Refining a nanobody against acylphosphatase

The target is acylphosphatase from Bacillota.

Target sequence: MERNHLIVHGRVQGVGFRASAKQIADELDITGWAKNKSDGTVEIDAEGEGRQLKQFIDKINEGPTPFAKVQALDITEKEVTNSYDSFRTI

Starting nanobody, numbered sequentially along the chain: EVQLVESGGGLVQPGGSLTLSCAASGFPFSRLNMAWYRQAPGKKRELVAGVSTRGRTYYMDSVKGRFTISRDNAKNSVYLQMNSLRAEDTAVYYCAADVPSEEDTIYWGQGTLVTVSS

Predicted starting complex, target first:
């Protein structure tokens, strides 16, 4: 189990980003949440097995919908909380 | 400059079907990512479905299995096949286009109204 906190920069709001992130997370057994921030970024907190978490981050970085454009991805490793049972958009 | 013209909207009964079309011009169509958005009264405009230049698709959860986006590069057109329509699908539907090399510009059509009502 690993946990990563992400700040996603680019054209990432209004393009289905959070919904697609949830679809990907559910496929990969990733828990946590995705949130639109007022500065135009998307904040993600994600917990899962290391291999699946890497796949999740790779798919996020590619742009998870056709209109999403990820320009930068700030990743911070954090201690696992085991407090999430699903991935939610908030 | 990309120009988009939608057609195919109308009044349809619940459970019915409708096909939306969008013709694009002003840029090489094969180089456009294409999408359909919708906006119901009092709601935010939301992405319904998208198709990339390479054919990768996206669908919002509430339309998966009911709606199909497709593109025909020979006709410079994108389509939205809408099946099993529900009252909640009532909205103005907008064709949208993105040039991958451009930042922050989405080109919009004028919209076509879909009303699902008994």
């Amino acid at each position: 189990m690993e946990r990563n906190h992400l700040i996603v920069h680019g054209r990432v709001q209004g393009v289905g980003f959070r919904a697609s992130a949830k679809q990907i997370a559910d496929e990969l057994d990733i828990t946590g949440w995705a949130k639109n921030k007022s500065d135009g970024t998307v904040e993600i907190d994600a917990e899962g097995e290391g291999r699946q978490l890497k796949q999740f981050i790779d798919k996020i970085n590619e742009g998870p919908t056709p209109f999403a454009k990820v320009q930068a991805l700030d990743i911070t490793e954090k201690e696992v909380t085991n407090s999430y049972d699903s991935f939610r958009t908030i | 400059e990309v120009q988009l013209v939608e057609s195919g909207g109308g009044l349809v009964q619940p459970g019915g079907s409708l096909t939306l079309s969008c013709a694009a011009s002003g840029f090489p169509f094969s180089r456009l990512n294409m999408a359909w958005y919708r906006q119901a009264p009092g709601k935010k405009r939301e992405l319904v479905a998208g198709v990339s230049t390479r054919g990768r698709t996206y669908y919002m959860d509430s339309v998966k299995g009911r709606f199909t986006i497709s593109r025909d590069n020979a006709k410079n057109s994108v389509y939205l096949q809408m099946n099993s329509l529900r009252a909640e699908d009532t909205a103005v539907y907008y064709c949208a286009a993105d040039v991958p090399s451009e930042e922050d510009t989405i080109y919009w059509g004028q919209g076509t109204l879909v009303t699902v009502s008994s």

All structures and binding outcomes described here are computed predictions, with no experimental measurement behind them.

The first candidate carries A96W and A97M at the base of the nanobody's CDR3. Its complex with the target is likely far looser than that of the starting design. The original Ala96 rests against target Phe67, which Ala97 only grazes, and the variant cannot be placed reliably on the target. The larger side chains probably crowd the phenyl ring, although their effects cannot be separated. Neither is kept.

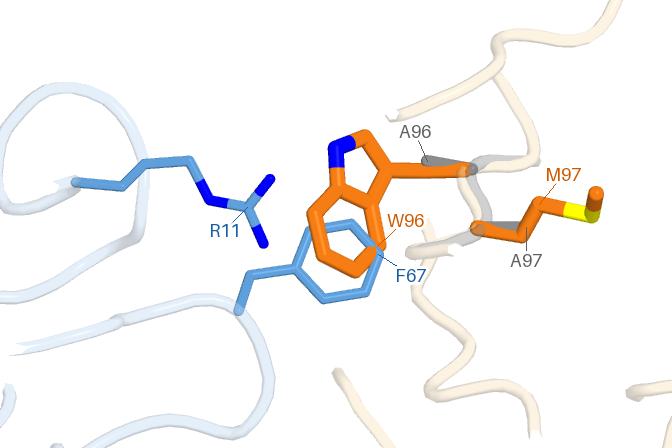
A96W and A97M are laid onto the earlier pose near target Arg11 and Phe67, with old side chains in gray, new ones in orange and target residues in blue. In every panel, a dashed line is a polar contact in that particular model; some don't hold up in repeat predictions, and the text doesn't count them.

Under D104E, also in CDR3, the interface is predicted to become stronger than in the starting design. Both aspartate and glutamate merely brush target Arg11, but the neighboring nanobody residue Glu103 gains a hydrogen bond to target Gln71. The benefit may therefore be indirect, arising from a small adjustment of the loop. This becomes the best design so far.

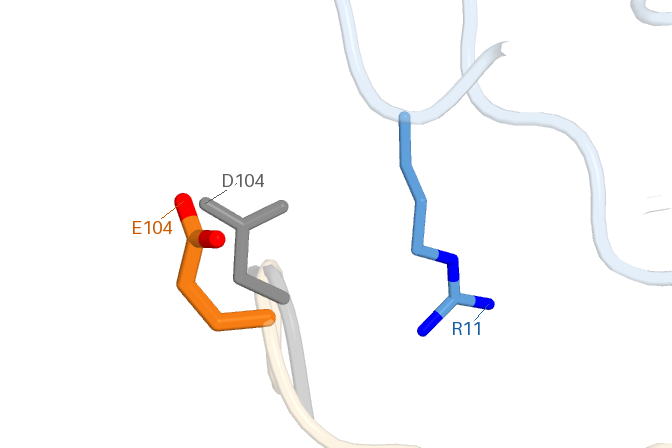
D104E is shown beside target Arg11.

The next candidate adds M34Y in CDR1 and P100Y in CDR3. Calculations indicate that the pair strongly disfavors complex formation. Position 34 remains at the fringe of target Phe67, while Tyr100 loses the hydrogen bond that the Pro100 backbone makes to target Lys69. Nanobody Glu102, Glu103 and Thr105 also lose their bonds to target Lys69, Gln71 and Arg11, respectively. Proline's rigidity may hold the loop in shape, though M34Y could share the blame. Both are discarded.

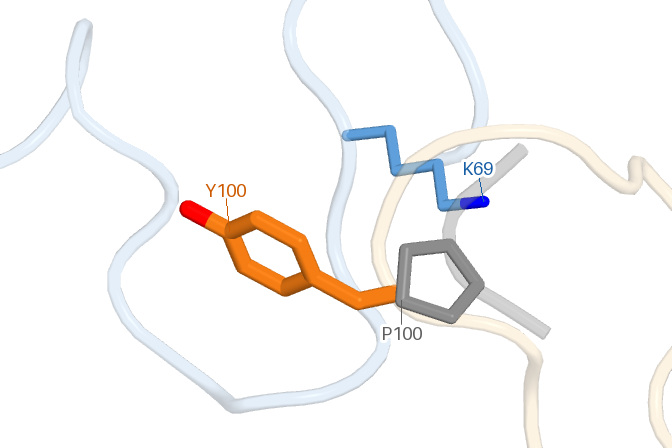
P100Y is shown beside target Lys69.

When P100Y is paired instead with R56P in CDR2, the predicted grip on the target loosens greatly. In the best design so far, Arg56 hydrogen-bonds to the backbone of target Gly63, and Pro100 to target Lys69; the variant has no dependable binding orientation. Adding proline to one loop and removing it from another could distort either, and neither change is retained.

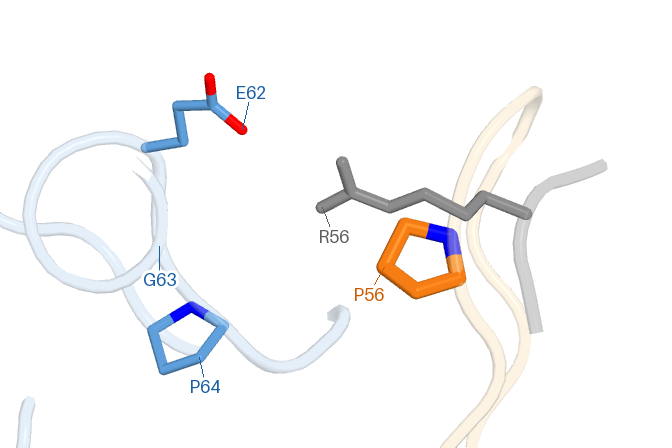
R56P is shown with target Glu62, Gly63 and Pro64.

With N33W in CDR1 and S52L in CDR2, the complex is likely much looser than with the best design so far. Nanobody Asn33 hydrogen-bonds to the backbone of target Pro66 and lies against target Phe67, while nanobody Ser52 sits against that same proline. The substituted model settles into no trustworthy arrangement. Although this target loop is hydrophobic, it seems to leave too little room for one or both larger side chains, and the pair is dropped.

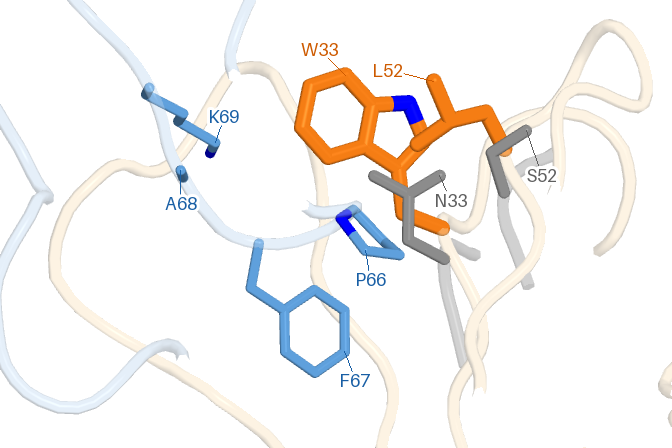
N33W and S52L are shown with target Pro66, Phe67, Ala68 and Lys69.

Under T105W in CDR3, the interface is expected to become far weaker. Thr105 bonds to target Arg11 through its backbone, which tryptophan could do in principle, yet the variant's position on the target is uncertain. A bulky indole may keep the loop from presenting its backbone in the same way. Threonine stays.

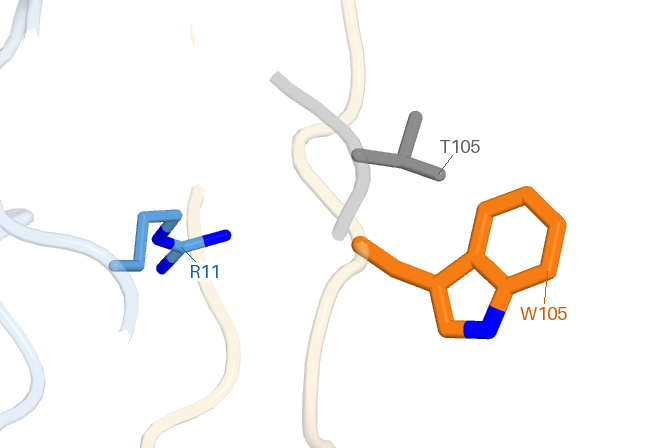
T105W is shown beside target Arg11.

Another CDR3 candidate combines E104Y and T105N, which the calculations indicate favor complex formation. Whereas Glu104 only skims target Arg11, Tyr104 forms a hydrogen bond to target Gln71. Asn105 preserves the backbone bond to Arg11, suggesting that a compact polar residue fits where tryptophan does not. The new bond is a plausible source of the gain, but neither substitution is tested alone. Both enter the best design so far.

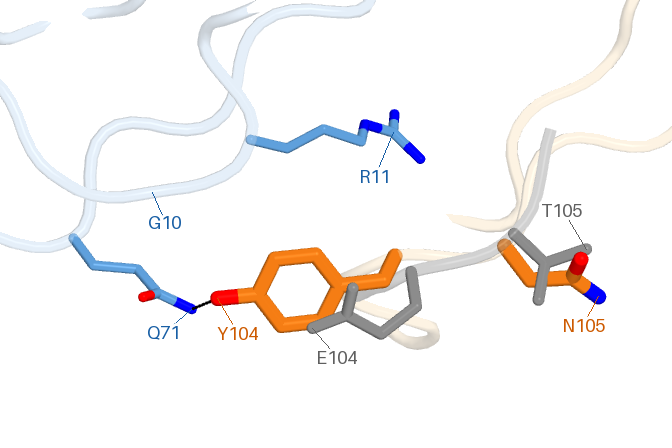
E104Y and T105N are shown with target Gly10, Arg11 and Gln71.

The modelled grip of the V99D variant, altered earlier in CDR3, loosens sharply. Position 99 keeps its backbone hydrogen bond to target Lys69, but nanobody Pro100 and Asn105 lose theirs to target Lys69 and Arg11, respectively. The branched, nonpolar valine probably supports the loop's shape in a way that a charged aspartate cannot. Valine is retained.

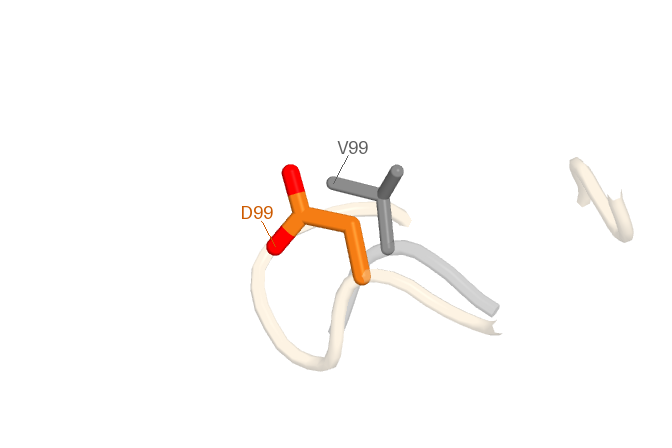
V99D is shown with no target residue near enough to be drawn.

The complex formed by the candidate bearing A35L, in CDR1, is likely far looser than that of the best design so far. The methyl group of Ala35 touches target Phe67, and with leucine no convincing bound structure emerges. Leucine is chemically suited to an aromatic neighbor, so the likelier problem is size: it may fill the space that the ring needs. Alanine remains.

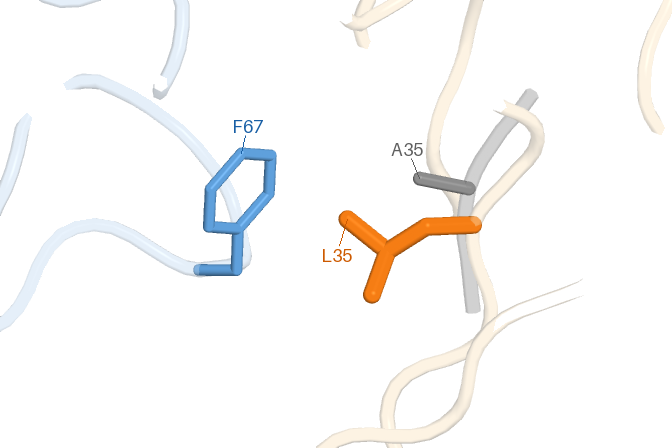
A35L is shown beside target Phe67.

Under Y58V in CDR2 together with Y104E in CDR3, the interface is predicted to become much weaker. Tyr58 lies across target Ser20, Gln23 and Thr65, whereas valine scarcely reaches target Gly16 and Pro66. Glu104 gives up the bond to target Gln71 for a glancing contact with Arg11. Nanobody Tyr59 loses its backbone bond to target Gln23, and nanobody Leu47 shifts from target Gly16 and Thr65 to Val15. A new contact between nanobody Asn33 and target Pro66 apparently does not compensate. Either substitution could contribute, and both are set aside.

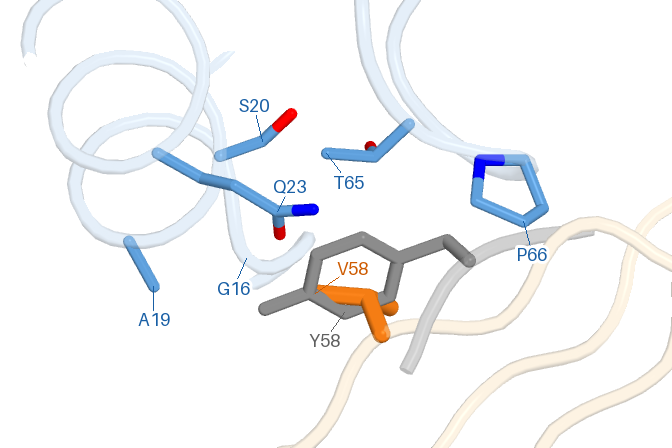
Y58V is shown with target residues including Ser20, Gln23 and Thr65.

Calculations indicate that I106T, in CDR3, strongly disfavors complex formation. Ile106 nestles against target Arg11 and Phe67, and the threonine variant yields no reliable placement. A smaller, more polar side chain probably covers the phenyl ring and the arginine's hydrocarbon stem less well. Isoleucine is kept.

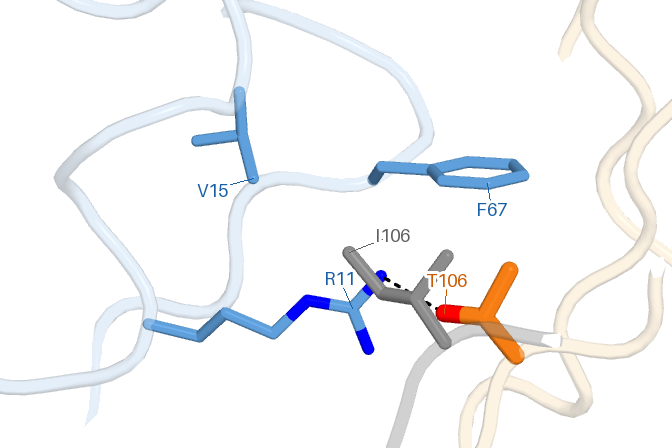
I106T is shown with target Arg11, Val15 and Phe67.

With E103M in CDR3, the predicted grip on the target tightens. Glu103 offers a hydrogen bond to target Gln71; Met103 instead lies against target Lys69 and Gln71, and its backbone bonds to target Arg11. Lysine and glutamine have nonpolar stems beneath their polar tips, and a flexible methionine seems well suited to that surface, even at the cost of a negative charge near basic residues. This candidate becomes the best design so far.

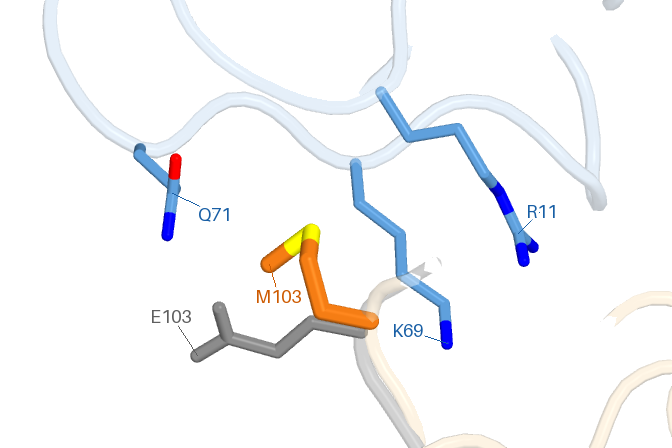
E103M is shown with target Arg11, Lys69 and Gln71.

The complex bearing R56G, in CDR2, is likely about as tight as that of the best design so far. The arginine's hydrogen bond to the backbone of target Gly63 disappears, leaving glycine in marginal contact with target Pro66. That bond therefore appears to contribute little overall. The earlier loss with R56P and P100Y more plausibly reflects proline's backbone constraint or the change at position 100. Arg56 stays in place.

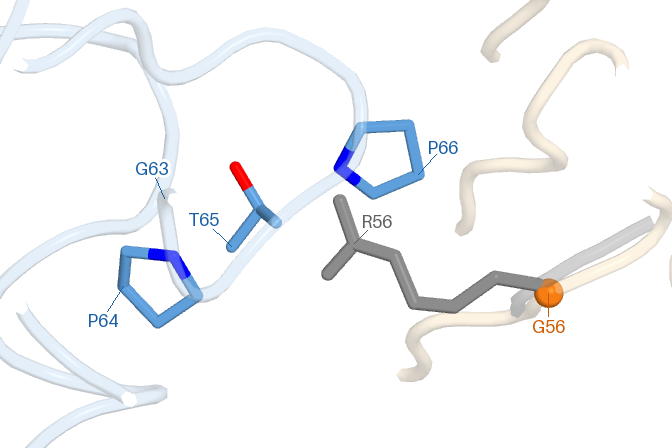
R56G is shown with target Gly63, Pro64, Thr65 and Pro66.

Under M103P in CDR3, the interface is expected to become weaker. Proline keeps the backbone bond to target Arg11 but lacks methionine's packing against target Lys69 and Gln71, and nanobody Glu102 loses its backbone bond to Lys69. This suggests that side-chain reach, backbone freedom or both matter here. Methionine is carried forward.

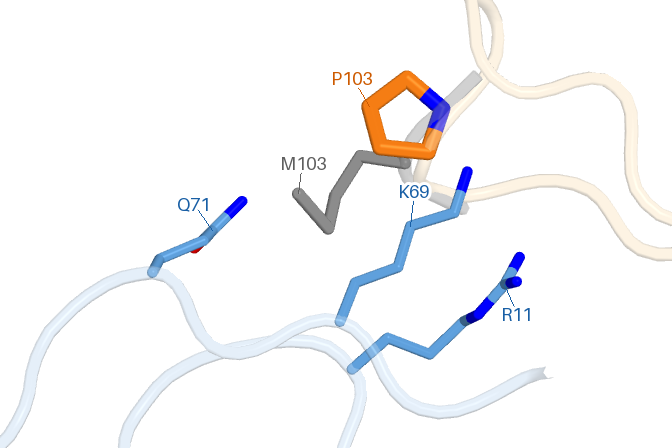
M103P is shown with target Arg11, Lys69 and Gln71.

For G50E in CDR2, the calculations indicate that complex formation is heavily disfavored. Gly50 hardly meets target Pro66, whereas glutamate hydrogen-bonds to target Thr65 and presses against Thr65 and Phe67. However, nanobody Asn33 and Tyr37 lose their bonds to the target backbone at Pro66 and Gly14, gaining only packing against Pro66 and Val15, and nanobody Leu47 leaves Thr65. The added side chain seems to make its own contacts by displacing more valuable ones, so glycine is retained.

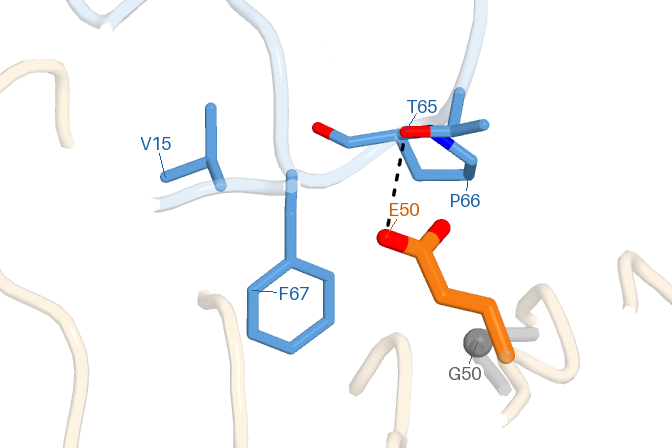
G50E is shown with target Val15, Thr65, Pro66 and Phe67.

The computed grip of the Y58H variant, altered in CDR2, loosens greatly. Histidine still meets target Ser20 and Thr65, as tyrosine does, although nanobody Leu47 loses contact with Thr65. The smaller, more polar ring may fill this site less well, but the contacts do not fully explain so large a loss. Tyrosine stays.

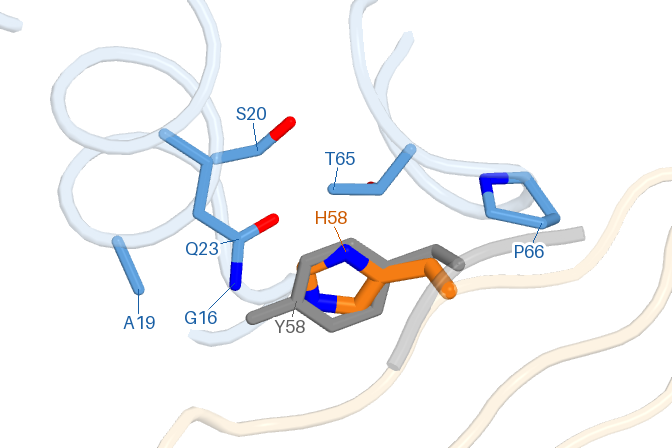
Y58H is shown with target residues including Ser20, Gln23 and Thr65.

The best design overall carries E103M, D104Y (reached by way of glutamate) and T105N. Its complex is modelled with confidence, and it is predicted to bind far better than the starting nanobody.

Final sequence: EVQLVESGGGLVQPGGSLTLSCAASGFPFSRLNMAWYRQAPGKKRELVAGVSTRGRTYYMDSVKGRFTISRDNAKNSVYLQMNSLRAEDTAVYYCAADVPSEMYNIYWGQGTLVTVSS

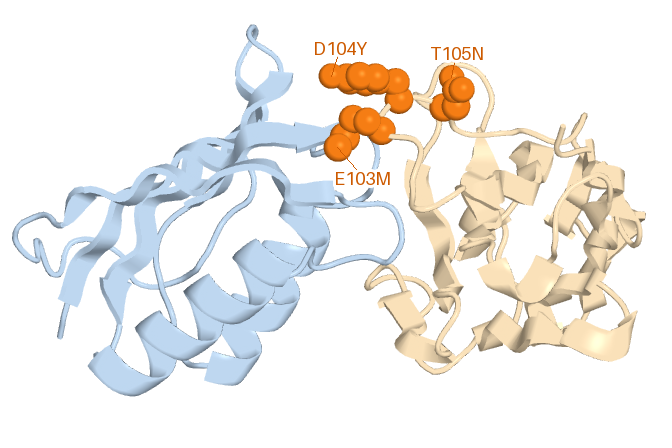
The whole final complex is shown with the target in pale blue, the nanobody in pale orange and side chains that differ from the start as orange spheres.

The predictions favor a binder that fits closely around target Phe67, using Asn33, Ala35, Tyr37, Ala96, Asp98 and Ile106. They favor small residues at binder positions 35 and 50, and probably 96, with a substantial nonpolar side chain at 106. Binder Asn33 and Tyr37 add hydrogen bonds to the target backbone. Nearby, tyrosine is preferred at binder position 58, against target Ser20 and Thr65, while binder Leu47 also meets Thr65 and binder Tyr59 and Asp61 engage target Gln23. The binder's Arg56 side chain appears dispensable.

At target Arg11, Lys69 and Gln71, the predictions favor a CDR3 that preserves its backbone hydrogen bonds and the salt bridges from Asp98 to the basic residues. That means valine at 99, probably proline at 100, a long, flexible nonpolar residue at 103 and a compact polar one at 105. Tyr104 is favored in combination with Asn105, although its bond to Gln71 is not among the final model's contacts. The changes to avoid, on these predictions, are extra bulk around target Phe67 or at binder position 105, a negative charge at 99, and smaller replacements at 58 or 106.